An antibody Fv against a PTS EIIA type-4 domain, followed change by change

The target is a PTS EIIA type-4 domain-containing protein from Gemmatimonadota; domains of this family are best known from bacterial sugar uptake, where they relay phosphate. The chain shown may be only one domain of the protein.

Target sequence: MTHLKGVVVAHAGLAAAMIAAAEQIAGSDSGLVAVSNVDCDRGTLEEKITVAVGDASAIVFIDMPSGSCLVAAMRRLGERQGVRVVTGVNLAMLVEFIFHRDGEPDEVAEHIAAVGARAVAAR

The binder is an antibody Fv, and residues in both of its chains, VH and VL, are numbered sequentially along the sequence shown, not by an antibody scheme.

Starting Fv: VH: QVQLVETGGGLVQPGGSLRLSCEASEIIISSYAMTWVRQAPGKGLEWVSLIWRRGKTQLSDSLKGRFTVSRDNSKNTMNLEMNSLRAGDTAVYYCARNAKISPYGMDVWGQGTTVTVSS VL: AIQLTQSPSSLSASVGDRVTITCQATHDVRNMLNWYQQKPGKAPKLLIYDSTILQTGVPSRFSGSGFGTTFTFTISSLQPEDIATYFCHQYIGSSRIFGPGTKVEIK

Here is the predicted structure of the unmutated complex.
Amino acid sequence: MTHLKGVVVAHAGLAAAMIAAAEQIAGSDSGLVAVSNVDCDRGTLEEKITVAVGDASAIVFIDMPSGSCLVAAMRRLGERQGVRVVTGVNLAMLVEFIFHRDGEPDEVAEHIAAVGARAVAAR
Amino acid sequence: QVQLVETGGGLVQPGGSLRLSCEASEIIISSYAMTWVRQAPGKGLEWVSLIWRRGKTQLSDSLKGRFTVSRDNSKNTMNLEMNSLRAGDTAVYYCARNAKISPYGMDVWGQGTTVTVSS
Amino acid sequence: AIQLTQSPSSLSASVGDRVTITCQATHDVRNMLNWYQQKPGKAPKLLIYDSTILQTGVPSRFSGSGFGTTFTFTISSLQPEDIATYFCHQYIGSSRIFGPGTKVEIK
């Protein structure tokens, strides 16, 4: 069975740091790949995201709900079957992804978005 | 009101075949993952199969090769084709809709259709 | 393969009693566990998903807790319409296993 790939697209070193944290929490391989926007124009960022996804079924996580990372992802992958984009990534989403890689992108993306939203609360 | 109605159950001899159908109303079935669950008389629930929104399927390991799940979007139905039936396949078969935000939670169920496999 | 057990297998209680059912998994399933109610002669109904979250329209007397291998389902004040069998169901990875069920009756 083919497992989902996760691509985390974010500013600076954030993607790699979040993946490291998620792997520590899960205690396992994650299926997550980091893409940074550092020193990228839009074309370069689009190419990095496309290469990272490859031919896989995937969830692409974006750090912000708008901006260049989202625009780049949507231009290349917005119409691609088997790929879904989830914005506003947080650590809860990545941990949940690790345990849902056997699902399909459409179902997993909607579930993960709900998990991420539920993790946000003022205490 | 969202409803799921199973049909196609009945009495069948061992080795025989049946096709179950699940017709949905008030929803477009292809917008959801859908599941078959069965329950033998006096027993617990057993997951049978899943079909995802884009049509990929997963079957219980013990049923692979004998059962096939499919969807007919024009009729708004999910189907379960059962071959090489055995006495152990005797059960009530339920179809269920998987929720979108908890896609492994089955939030709408049909009333079930009974399959009896006996000589 | 992950196996689930439920305890007790059956119970009888009075209206208004607090009822507690335990589900045990042989492997860590995190919060990936749901609870279903099945009334006699009826299809199952989802009550709680992801261990603790109440499904829309389900009365607040039902609750769930747990993470990892041990999960608890509680009815805070048993009502006559709660006569049913209650099943836990785990879904980690590609596994889809129901517990054996707990039958709840009114004394």

The site is a helical surface with a neighboring loop, and it is rich in acid. Target residues E96, D106, E107 and E110 lie on helices and D102 and E104 in a loop, with F99, H100, H111, A114 and R118 among them. In the starting model, VH R53, R54 and K56 in CDR-H2 pair with D106, E107, E110 and E104, while W52 lies against E104 and E107. CDR-H3 reaches H111 and A114, and VL covers F99, H100 and R118. Everything here, structures and outcomes alike, is computed, not measured: the verdicts on binding come from a model's own scoring of the interface.

Trial 1 makes two changes, VH A33->F in CDR-H1 and VL I92->T in CDR-L3, and the pair is predicted to be very harmful. A33 is a small residue resting against target E107, and I92 only grazes F99. With both changes in place, the model no longer settles on a reliable binding mode. A bulky phenylalanine may not fit where alanine sits, but the two changes come together, so neither can be blamed alone.

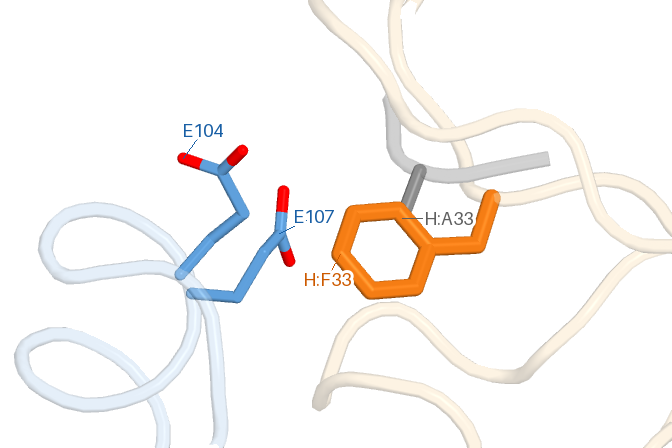
Close-up of VH A33->F, with the old side chain in gray, the new one in orange and target residues E104 and E107 in blue. Each close-up shows one of several predicted models, with close polar atoms joined by dashes; the text counts only contacts that most of the models share.

Trial 2 changes VL Y91->F in CDR-L3, and computed binding stays about where it was. Y91 has only a glancing contact with target H100, and F91 has no lasting one. Nearby, VL M32 loses its contact with F99. The change removes just a hydroxyl, and since that group has no recorded hydrogen bond to the target, its loss plausibly costs little. The starting design remains the running best.

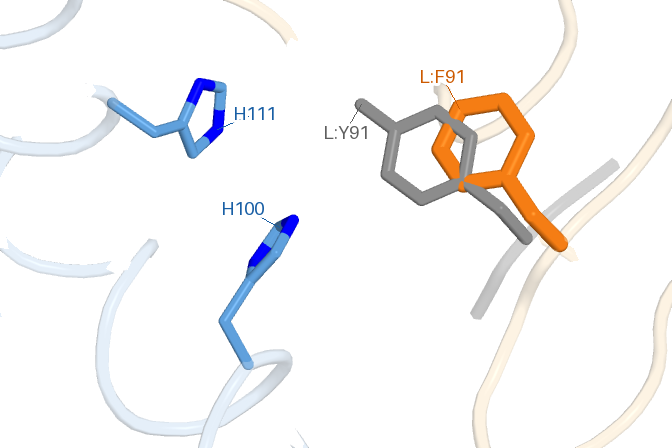
Close-up of VL Y91->F, with target residues H100 and H111.

Trial 3 changes VH W52->Y in CDR-H2, and the variant outperforms the starting design in silico. Both side chains lie against target E104 and E107, so the contact list does not explain the gain. One possibility is that the smaller, more polar tyrosine is better suited to these two acids than tryptophan. Y52 is carried forward in the new running best.

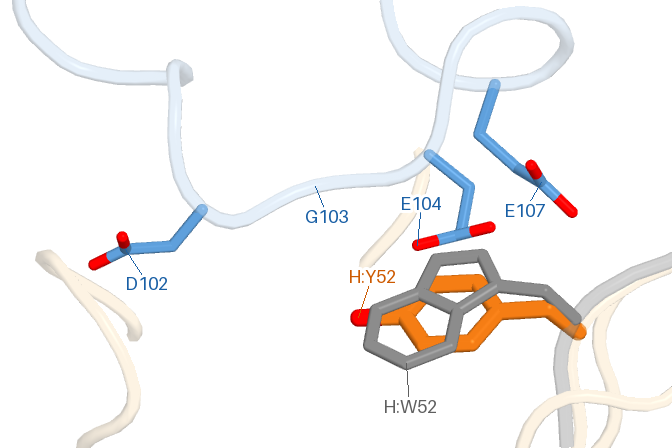
Close-up of VH W52->Y, with target residues D102, G103, E104 and E107.

Trial 4 changes VH R53->E, also in CDR-H2, and computed binding goes down sharply. In the running best, R53 rests on target D106 and E107 and forms a salt bridge with E110. E53 reverses the charge, and the modelled binder moves to a different pose, where E53 pairs with target K5 and sits near D55, another acid. Repulsion from the acidic site probably drives the shift. The running best keeps R53.

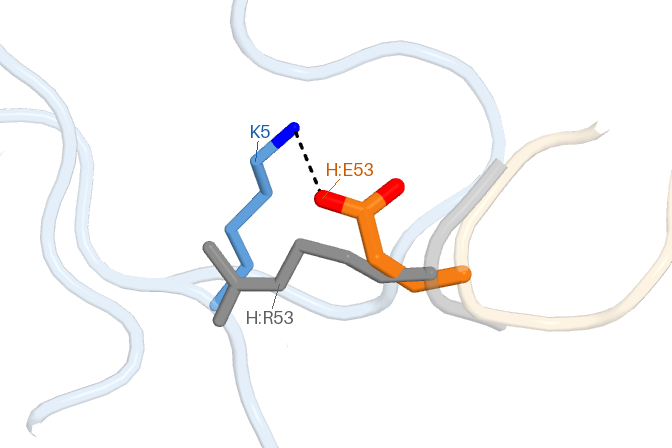
Close-up of VH R53->E, with the old binder laid onto the new pose and target residue K5 drawn.

Trial 5 changes VH S102->G in CDR-H3, and the variant underperforms in silico by a wide margin. S102 makes only slight contact with target H111, yet with glycine the model cannot place the binder reliably. So small a contact does not account for so large a loss; glycine's extra flexibility may unsettle the loop. S102 stays.

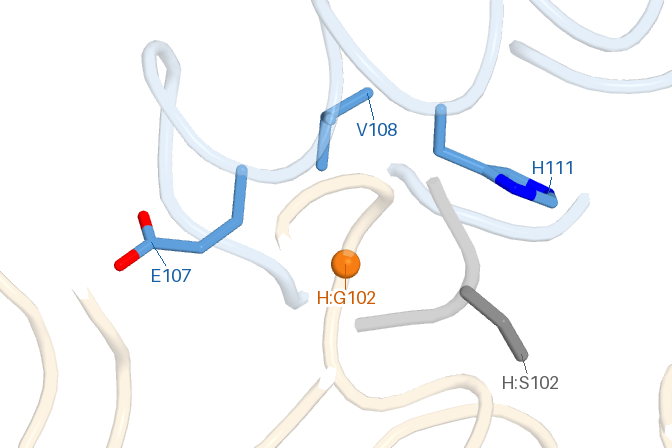
Close-up of VH S102->G, with the variant laid onto the earlier design's pose and target residues E107, V108 and H111 drawn.

Trial 6 combines VH R53->Y in CDR-H2 with VL I53->D in CDR-L2, and the pair is predicted to bind far more weakly. R53 holds the acidic contacts described above, while VL I53 lies against target R118. The variant has no dependable pose, so its new contacts cannot be read. Tyrosine lacks the positive charge that R53 offers the acids, which may contribute, but the share of each change is unknown. Neither is kept.

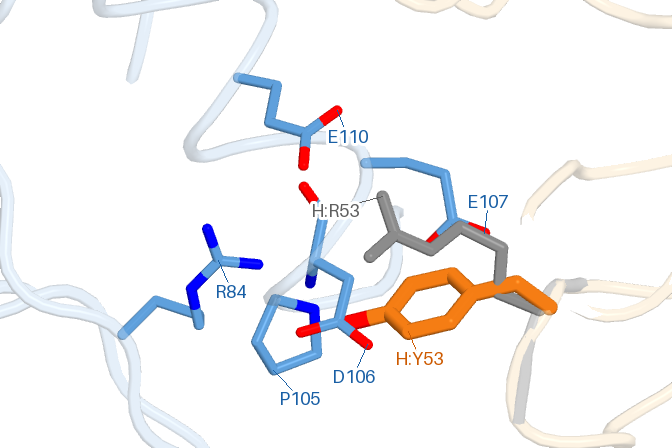
Close-up of VH R53->Y, with the variant laid onto the earlier design's pose and target residues R84, P105, D106, E107 and E110 drawn.

Trial 7 returns to the residue changed in trial 3, with VH Y52->R, and the change is expected to hurt. R52 still touches target E104 and E107 and even gains a salt bridge with E107. VH R54 also picks up contacts with E104, but K56 loses its own there, and A33 lets go of E107. A further positive charge beside R53, R54 and K56 may disturb an arrangement that already serves these acids. The running best keeps Y52.

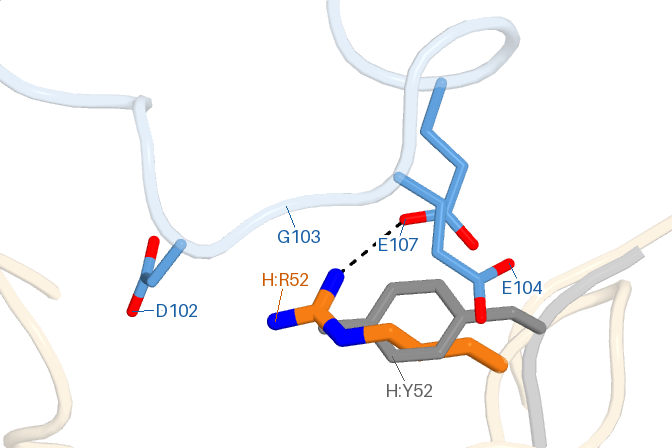
Close-up of VH Y52->R, with target residues D102, G103, E104 and E107.

Trial 8 pairs VH S102->N in CDR-H3 with VL D50->T in CDR-L2, and together they are predicted to be harmful. N102 touches target H111 as lightly as S102 does. D50 sits near E96, an unfavorable pairing of like charges, and T50 has no lasting contact with the target. Removing that repulsion might be expected to help, so the contacts leave the result unexplained, and the two changes cannot be separated. Both original residues stay.

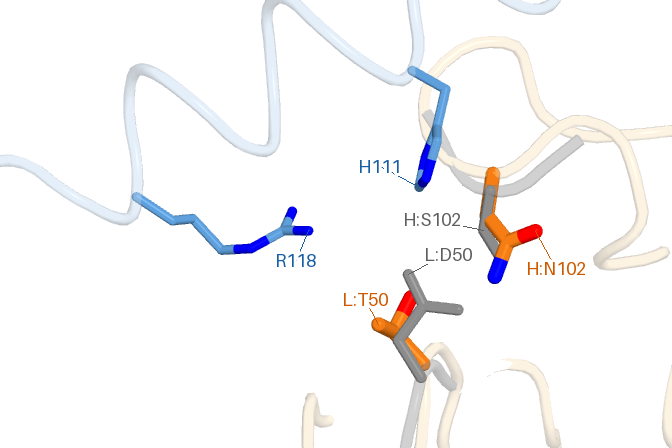
Close-up of VL D50->T and VH S102->N, with target residues H111 and R118.

Trial 9 changes VH Y52->G, and computed binding falls steeply. Y52 lies across target E104 and E107; glycine has no side chain to do the same, and the model finds no trustworthy pose. Losing that surface is the likely reason. Y52 remains in the running best.

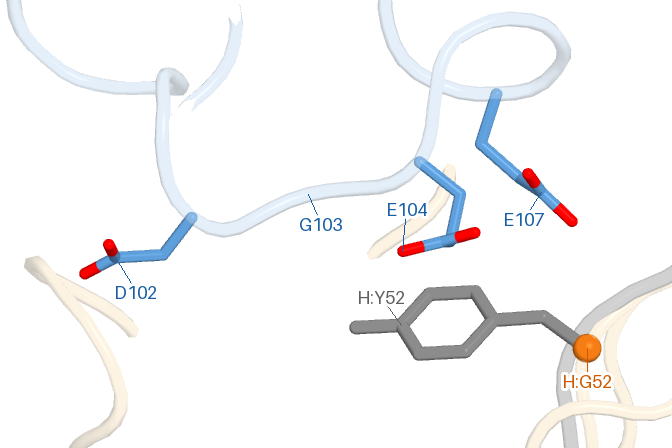
Close-up of VH Y52->G, with the variant laid onto the earlier design's pose and target residues D102, G103, E104 and E107 drawn.

Trial 10 changes VL N31->Q in CDR-L1, and it is predicted to be harmless, with no real gain or loss. N31 has no lasting contact with the target, whereas the longer Q31 forms a hydrogen bond with E96. That one added bond apparently contributes little to the prediction. The running best is unchanged.

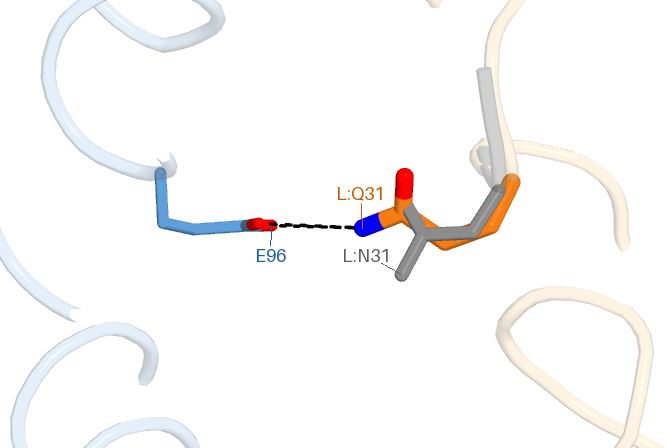
Close-up of VL N31->Q, with target residue E96.

Trial 11 makes two changes in VH, Y52->H in CDR-H2 and I101->T in CDR-H3, and the double variant performs about level with the running best in silico. H52 keeps the contacts with target E104 and E107 and adds a hydrogen bond to E107. T101 keeps what I101 has, a hydrogen bond from its backbone to H111 and contact with A114. A33, however, loses its contact with E107. The largely preserved contacts fit the level result, though opposite effects could also cancel. Neither change is adopted.

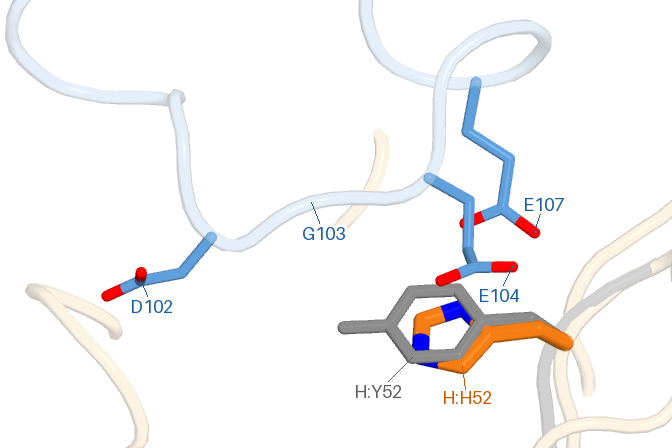
Close-up of VH Y52->H, with target residues D102, G103, E104 and E107.

Trial 12 changes VH I101->P, and the variant is predicted to bind more tightly than the running best. P101 keeps a backbone hydrogen bond with target H111 and contact with A114, and it adds contact with E110. Its neighbors shift too: S102 now hydrogen-bonds to H111 and Y104 reaches H100, while A33 loses E107 and P103 loses H111. Proline's rigidity may help hold the loop in a favorable shape. P101 joins Y52 in the new running best.

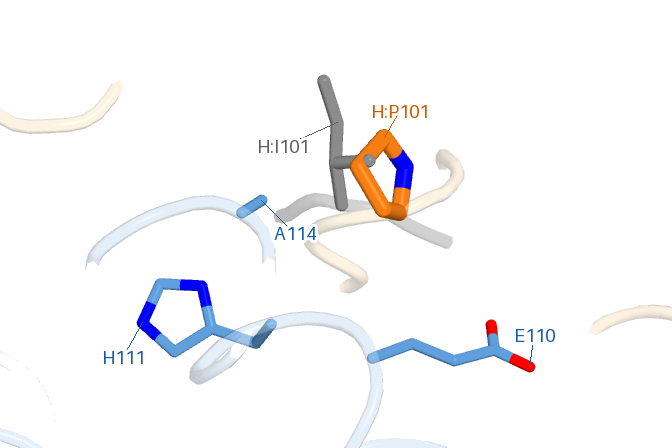
Close-up of VH I101->P, with target residues E110, H111 and A114.

Trial 13 changes VH R53->N, and the change is predicted to be strongly harmful. R53 forms salt bridges with target E107 and E110, and its side chain hydrogen-bonds to the backbone of D106. N53 keeps the backbone hydrogen bond to E107 and some contact there, but the salt bridges and the D106 contacts are gone. VL Y91 gains contact with H100, which does not make up for them. The loss of a long, positively charged side chain is the likely cause. R53 stays.

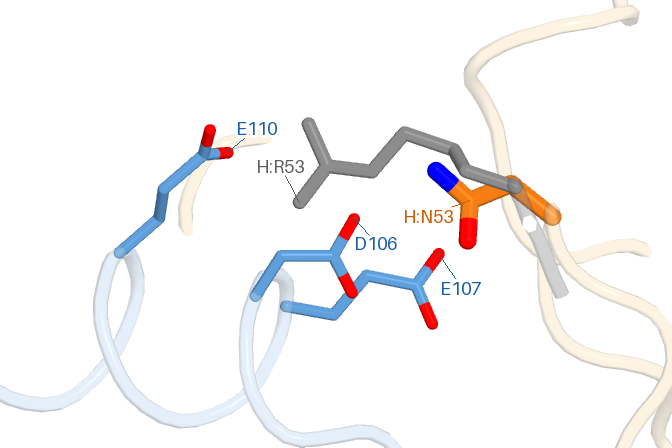
Close-up of VH R53->N, with target residues D106, E107 and E110.

Trial 14 combines VH K100->R in CDR-H3 with VL M32->Y in CDR-L1, and computed binding goes up. K100 only brushes target E110, whereas R100 lies against it and forms a salt bridge. M32 touches F99 and H100; Y32 keeps both, adds contact with E96, and hydrogen-bonds to E96 and H100. Each change brings contacts that suit its surroundings, but the gain belongs to the pair, since neither is tested alone. Both are carried forward.

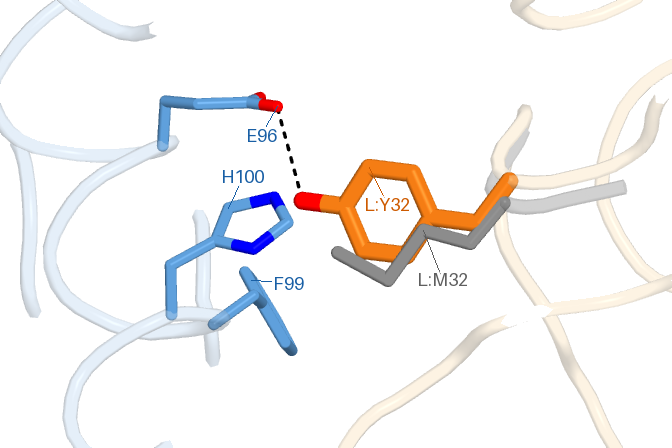
Close-up of VL M32->Y, with target residues E96, F99 and H100.

The overall best is therefore the design from trial 14, which differs from the start by VH W52->Y/K100->R/I101->P and VL M32->Y. It far outperforms the starting design in silico, and its modelled interface is a confident one.

Final Fv: VH: QVQLVETGGGLVQPGGSLRLSCEASEIIISSYAMTWVRQAPGKGLEWVSLIYRRGKTQLSDSLKGRFTVSRDNSKNTMNLEMNSLRAGDTAVYYCARNARPSPYGMDVWGQGTTVTVSS VL: AIQLTQSPSSLSASVGDRVTITCQATHDVRNYLNWYQQKPGKAPKLLIYDSTILQTGVPSRFSGSGFGTTFTFTISSLQPEDIATYFCHQYIGSSRIFGPGTKVEIK

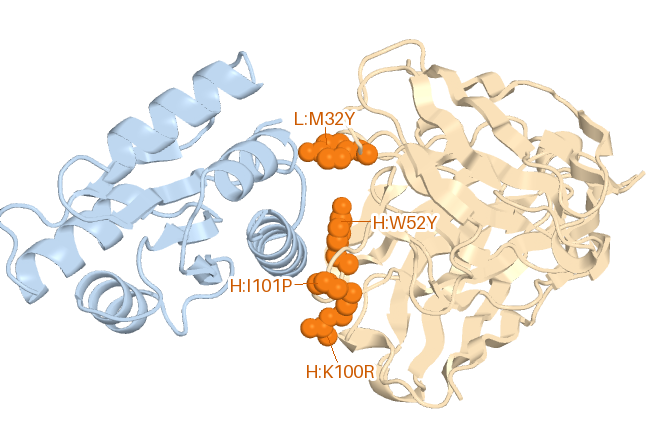
The whole final complex, with the target in pale blue, the binder in pale orange and the side chains that differ from the start as orange spheres.

What this target wants, as far as the predictions go, is positive charge placed precisely against its acids. VH R53 is the clearest case: glutamate and asparagine there are each predicted to be very harmful, and tyrosine fares as badly, though alongside a second change. In the final model R54 pairs with D106, K56 with E104 and R100 with E110, so arginine or lysine looks suitable at these positions, although R54 and K56 are never varied. More charge is not always better, since arginine at VH 52 is expected to hurt. That position favors tyrosine, with tryptophan weaker, glycine much worse and histidine about level when paired with I101->T. In CDR-H3, the predictions favor proline at 101 and serine at 102; glycine at 102 is best avoided, and asparagine is doubtful because it was tried only with VL D50->T. On the VL side, an aromatic residue that can also hydrogen-bond looks suitable at 32, facing E96, F99 and H100, though its benefit is not separated from that of R100. VL D50 and I53 both meet R118 in the final model, D50 through a salt bridge, and keeping them is the cautious choice, as is keeping a small residue at VH 33; the evidence for all three comes from paired changes.